The binder covers a largely helical surface of an ArsR family transcriptional regulator, where hydrophobic side chains from both ends of the target sequence lie among charged and polar ones.

Target: MDRQTAEQLAKLLKAVADPARLQLLALINSSPGKSACACDLTQPLGLSQPTVSHHLKVLKEAGIVDREQRGTWAWFSINQSRLQQIAQALA

Starting design, a 74-residue minibinder: MTPQELLKAWASGEISGSEYAERMEPMLDEVREYAKEMAKKAKEEGDEDAYYIAKGLYPIMLLAYLIEKEEAEQ

Every structure and binding effect here is computed, not measured. Mutated residues always belong to the binder, and the partners they touch belong to the target. The incumbent is the best design so far.

## Trial 1

Lysine 55 goes to isoleucine, glutamate 70 to lysine and glutamate 71 to glutamine. Lys55 grazes target Ala17, Glu70 grazes Lys34, and Glu71 forms a salt bridge with Lys34. Predicted affinity falls sharply, and no reliable complex emerges. Replacing negative charge with positive near target Lys34 may contribute.

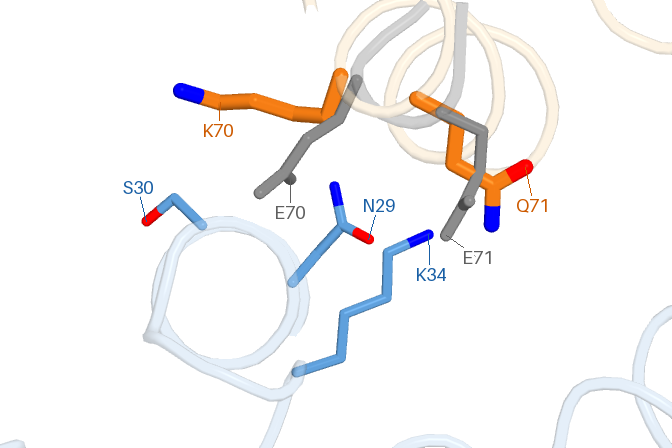
Glutamate 70 to lysine and glutamate 71 to glutamine (old gray, new orange) near target Asn29, Ser30 and Lys34 (blue). In every panel, a dashed line is a polar contact in that particular model; the text follows the consensus of the predictions, so the two can differ.

## Trial 2

Serine 12, grazing Gln88, goes to asparagine; beside Lys34, glutamate 70 goes to aspartate and glutamate 71 to lysine. Predicted affinity rises, making this the incumbent. Asp70 takes over the salt bridge, while Asn12 hydrogen-bonds to Gln88 and Lys71 to Gln80. The added bonds plausibly help together.

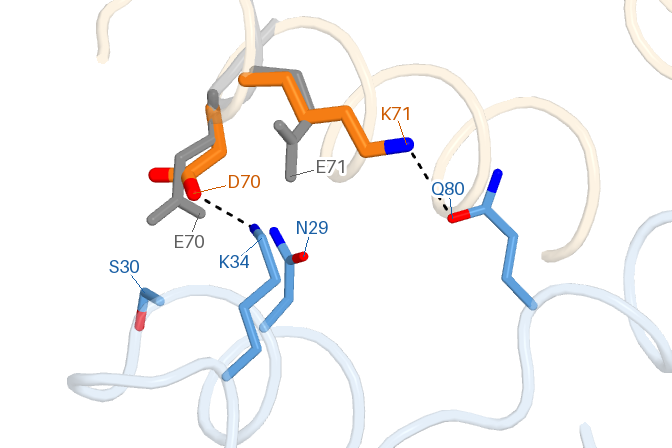
Glutamate 70 to aspartate and glutamate 71 to lysine, with target Lys34 and Gln80.

## Trial 3

Leucine 7 goes to phenylalanine, isoleucine 60 to lysine and glutamate 68 to glutamine. Leu7 touches Ala87 and Leu90, Ile60 nestles among Leu13, Val16, Ile86 and Leu90, and Glu68 skims Gln80. The variant is far inferior by the score, with no dependable placement. Burying a charge among hydrophobic residues is a likely cost.

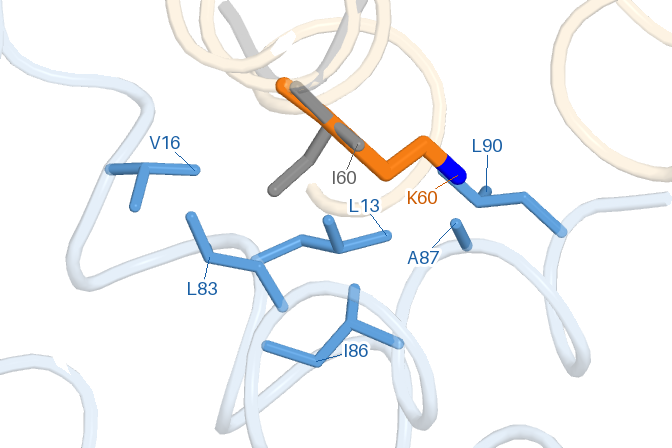
Isoleucine 60 to lysine, overlaid on the earlier pose, with target Leu13, Val16 and Ile86.

## Trial 4

Serine 18 goes to alanine, aspartate 49 to valine and leucine 62 to tyrosine. Ser18 has no lasting contact, Asp49 sits against Ala10 and like-charged Glu7, and Leu62 touches Leu22. This set is predicted to strengthen binding and is kept. Val49 contacts Arg3, Ala6, Glu7 and Ala10, and Tyr62 retains Leu22. Relief of charge repulsion may contribute.

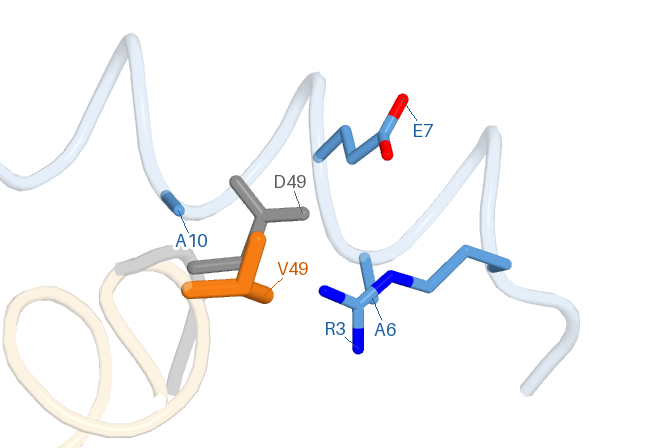
Aspartate 49 to valine, with target Arg3, Ala6, Glu7 and Ala10.

## Trial 5

Tryptophan 10 goes to tyrosine, tyrosine 52 to alanine and glycine 56 to glutamine. Trp10 rests on Gln84 and Ala87, Tyr52 on Ala10 and Lys14, and Gly56 skims Leu13 and Val16. Predicted affinity decreases steeply, leaving the complex uncertain. Lost aromatic surface or crowding at position 56 could be responsible.

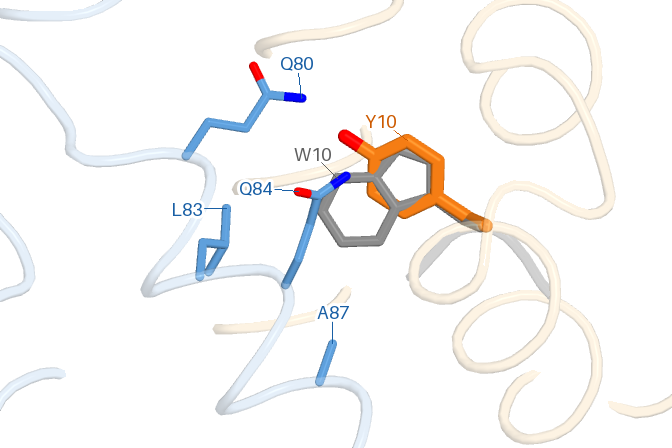
Tryptophan 10 to tyrosine, overlaid on the earlier pose, with target Gln84 and Ala87.

## Trial 6

Lysine 8, against Ala91, goes to tryptophan; tryptophan 10, against Gln84 and Ala87, to tyrosine; and leucine 66, against Ala26, to histidine. The variant is predicted to bind far more weakly and cannot be placed reliably. Disturbed packing on two helices is one possible cause.

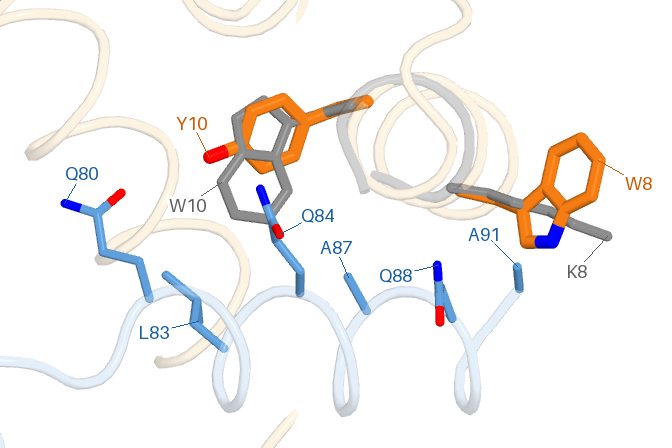
Tryptophan 10 to tyrosine and lysine 8 to tryptophan, with target Gln84, Ala87 and Ala91.

## Trial 7

Leucine 66 goes to methionine, glutamate 68 to glutamine and lysine 71 to arginine. Leu66 makes a backbone hydrogen bond with Asn29; Glu68 skims Gln80, to which Lys71 hydrogen-bonds. Predicted affinity falls greatly. Met66 touches Ala26 and Asn29, but both hydrogen bonds disappear, which may explain the loss.

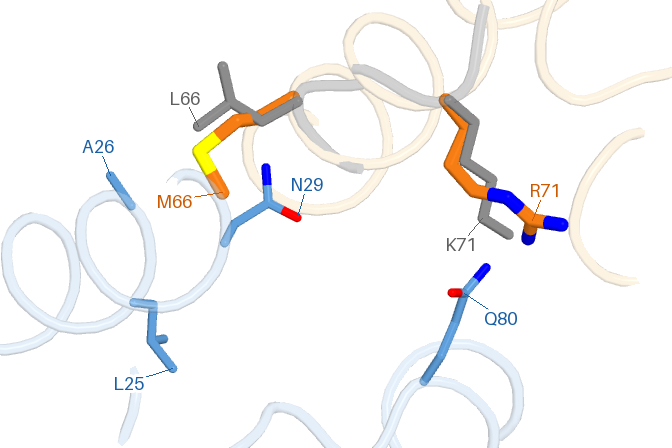
Leucine 66 to methionine and lysine 71 to arginine, with target Ala26, Asn29 and Gln80.

## Trial 8

Leucine 7 goes to valine, isoleucine 53 to aspartate and leucine 66 to alanine. Ile53 lies on Ala6, Leu9, Ala10 and Leu13, while the two binder leucines cover Ala87, Leu90 and Ala26. The mutations are predicted to weaken binding severely, with no trustworthy arrangement. A buried carboxylate and shorter side chains probably undermine packing.

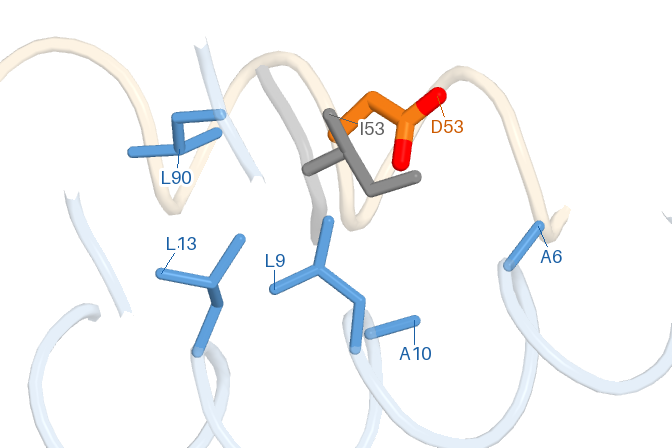
Isoleucine 53 to aspartate, overlaid on the earlier pose, with target Leu9 and Leu13.

## Trial 9

Leucine 57, on Leu90, goes to phenylalanine; isoleucine 60, in its hydrophobic pocket, to glutamine; and glutamine 74, without a regular partner, to methionine. The result is far inferior by the score, its geometry unresolved. A polar amide likely suits the pocket poorly.

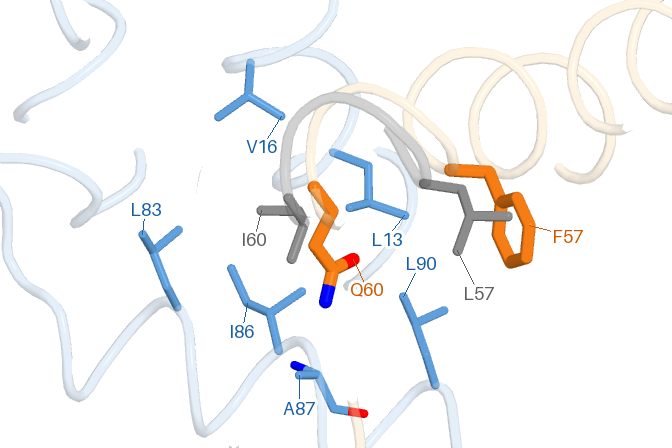
Isoleucine 60 to glutamine and leucine 57 to phenylalanine, with target Leu13, Val16 and Leu90.

## Trial 10

Glutamine 4 goes to methionine, lysine 36 to glutamate and leucine 66 to isoleucine. Gln4 grazes Ala91, Lys36 has no lasting contact, and Leu66 meets Ala26 and Asn29. Predicted affinity increases, and all three carry forward. Ile66 preserves both contacts, Met4 settles on Ala91, and binder Leu63 reaches Leu22. The extra packing may outweigh lost contacts with target Arg3.

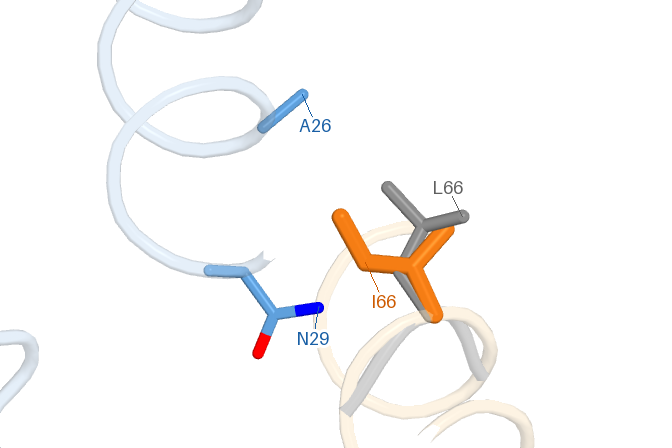
Leucine 66 to isoleucine, with target Ala26 and Asn29.

## Trial 11

Valine 49, on Ala6, Glu7 and Ala10, goes to asparagine; isoleucine 67, on Ile78, to tryptophan; and glutamate 68, near Gln80, to lysine. Predicted affinity falls sharply. Trp67 reaches Lys34 and hydrogen-bonds to Gln80, but binder Asp70 and Lys71 lose their bonds to those residues, suggesting that the large ring displaces them. Asn49 also loses Ala6.

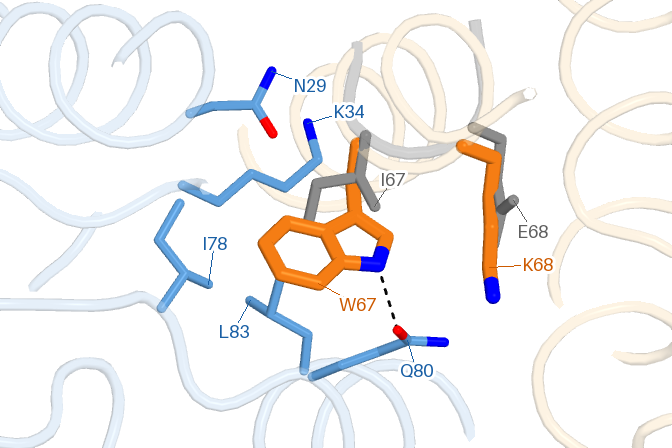
Isoleucine 67 to tryptophan and glutamate 68 to lysine, with target Lys34, Ile78 and Gln80.

## Trial 12

Asparagine 12, bonded to Gln88, goes to serine; tyrosine 52, on Ala10 and Lys14, to glutamate; and aspartate 70, paired with Lys34, to glutamate. The variant is predicted to bind more weakly. Both glutamates retain those partners, but the Gln88 bond and some packing against target Leu90 and Ala91 vanish, perhaps outweighing regained Arg3 contacts.

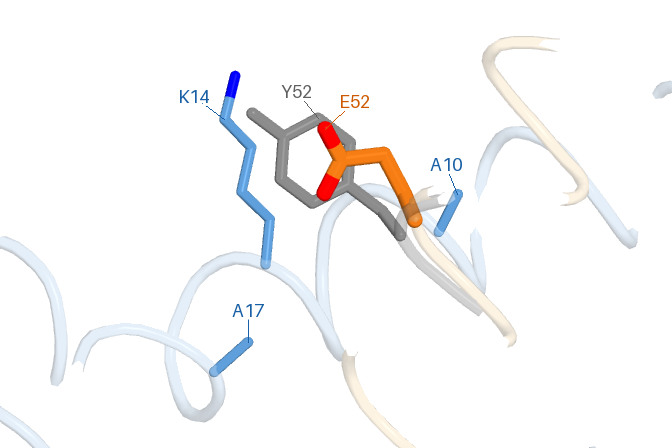
Tyrosine 52 to glutamate, with target Ala10, Lys14 and Ala17.

## Trial 13

Leucine 7, on Ala87 and Leu90, goes to isoleucine; valine 49, beside Glu7, to aspartate; and isoleucine 66, on Ala26, to leucine. Predicted affinity decreases. Ile7 loses Leu90, and Asp49 forms a salt bridge with Arg3 but again faces Glu7. Repulsion and thinner packing seem to cost more than the bridge returns.

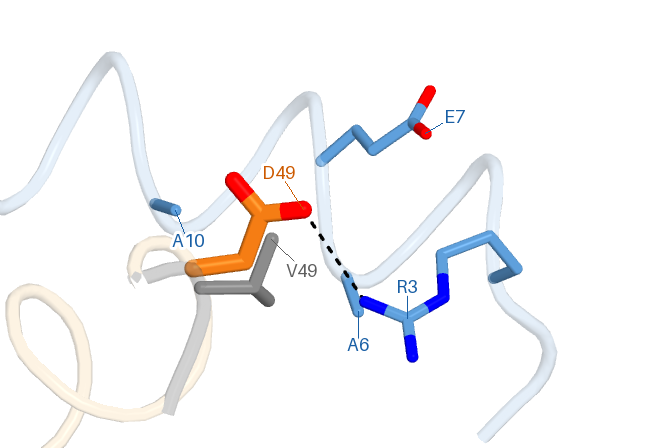
Valine 49 to aspartate, with target Arg3 and Glu7.

## Trial 14

Leucine 7, on Ala87 and Leu90, goes to valine; lysine 55, grazing Ala17, to arginine; and tyrosine 58, grazing Leu22, to arginine. These are predicted to weaken binding greatly. Arg55 hydrogen-bonds to the Ala17 backbone, but Val7 hardly reaches Ala87, and binder Met4 and Tyr62 lose their packing. Reduced hydrophobic contact probably dominates.

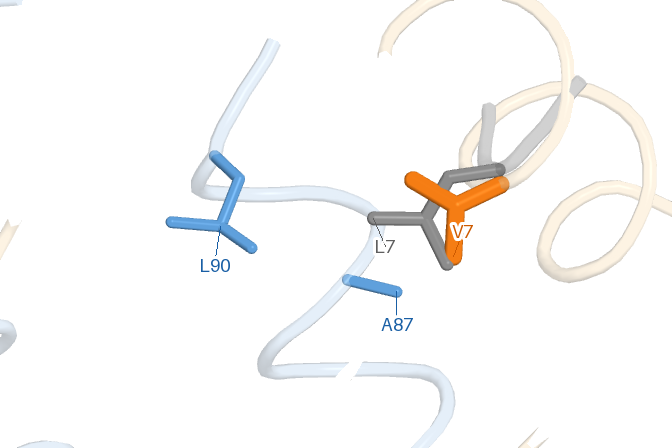
Leucine 7 to valine, with target Ala87 and Leu90.

## Trial 15

Lysine 8, on Ala91, goes to arginine; isoleucine 60, in the pocket, to proline; and glutamate 68, near Gln80, to arginine. The variant is far inferior by the score and yields no credible complex. Proline likely distorts the binder's third helix while underfilling the pocket.

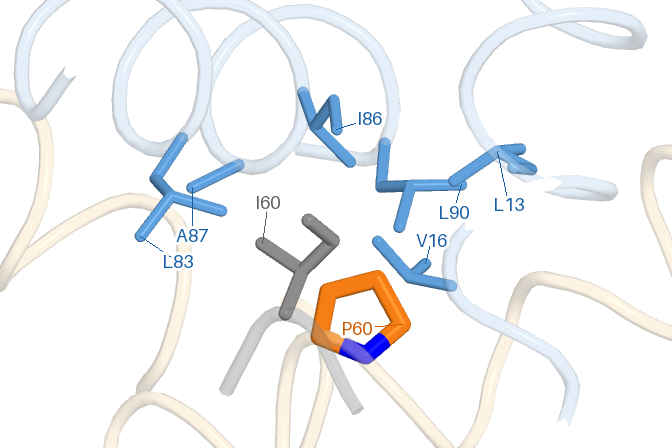
Isoleucine 60 to proline, with target Leu13, Val16 and Ile86.

## Trial 16

Lysine 55, near Ala17, goes to methionine; leucine 57, on Leu90, to glutamate; and isoleucine 60, in the pocket, to tryptophan. Predicted affinity decreases steeply. Trp60 reaches Ile64 and Leu83, yet binder Met4, Leu7 and Val49 lose contacts. The ring may wedge the partners apart, and Glu57 puts charge against hydrophobic Leu90.

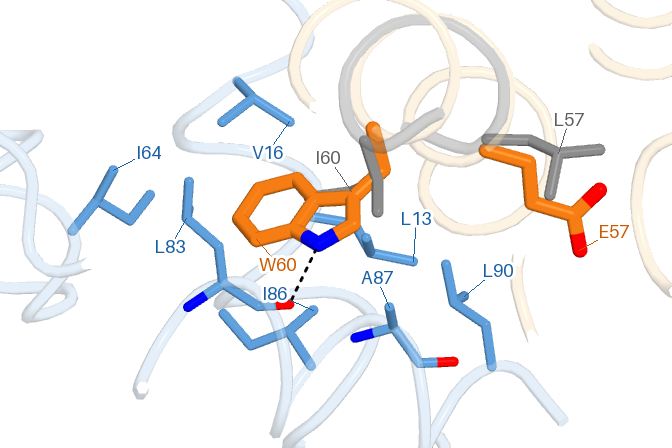
Isoleucine 60 to tryptophan and leucine 57 to glutamate, with target Ile64, Leu83 and Leu90.

## Trial 17

Tyrosine 52, on Ala10 and Lys14, goes to glutamine; lysine 55, near Ala17, to leucine; and leucine 63, among Leu22, Leu25 and Leu83, to tyrosine. The variant is predicted to bind much more weakly, with no reliable orientation. Tyr63 may overfill the target's leucine cluster.

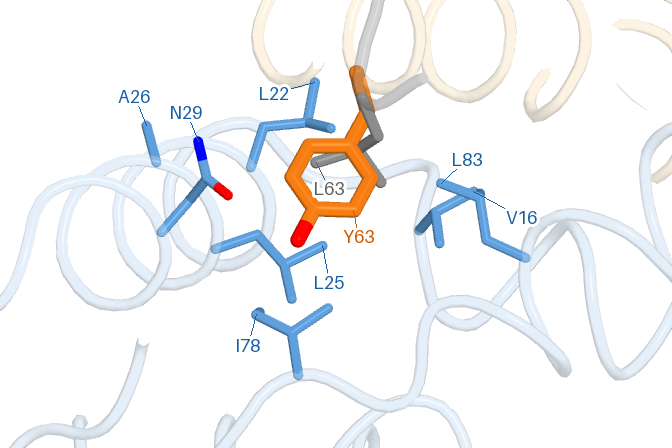
Leucine 63 to tyrosine, with target Leu22, Leu25 and Leu83.

## What the target wants

The best design carries the mutations of trials 2, 4 and 10 and is predicted to bind far more tightly than the start, in a confidently modelled complex.

Final design: MTPMELLKAWANGEISGAEYAERMEPMLDEVREYAEEMAKKAKEEGDEVAYYIAKGLYPIMYLAYIIEKDKAEQ

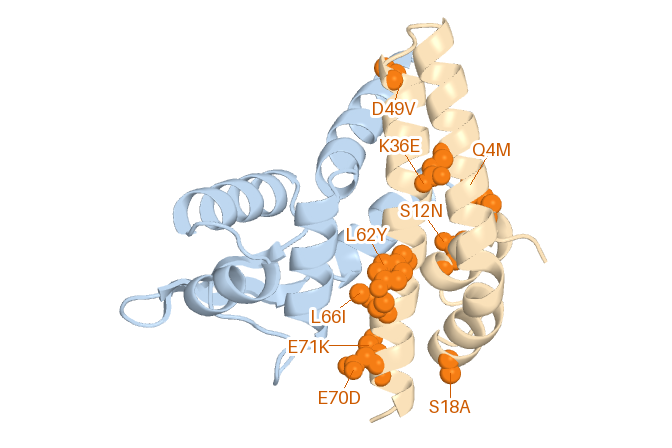
The final complex, with the target pale blue, the binder pale orange and side chains that differ from the start as orange spheres.

Because mutations always come in groups, preferences at single positions are inferences. The predictions favor medium-sized aliphatic side chains along the binder's third helix: Ile53, Leu57, Leu63, Ile66, Ile67 and, centrally, Ile60. Beside them they favor nonpolar Val49 against target Glu7 and aromatic Tyr52 against Ala10 and Lys14. On the binder's first helix, Met4, Leu7 and Trp10 supply the hydrophobic reach to cover the target's C-terminal end.

At the rim, the predictions favor matched polar pairs: binder Asn12 with target Gln88, Asp70 with Lys34, and Lys71 with Gln80. They disfavor charge, polar groups or proline in the hydrophobic center, large rings at binder positions 60, 63 and 67, a shorter side chain at 7, and an acid facing target Glu7.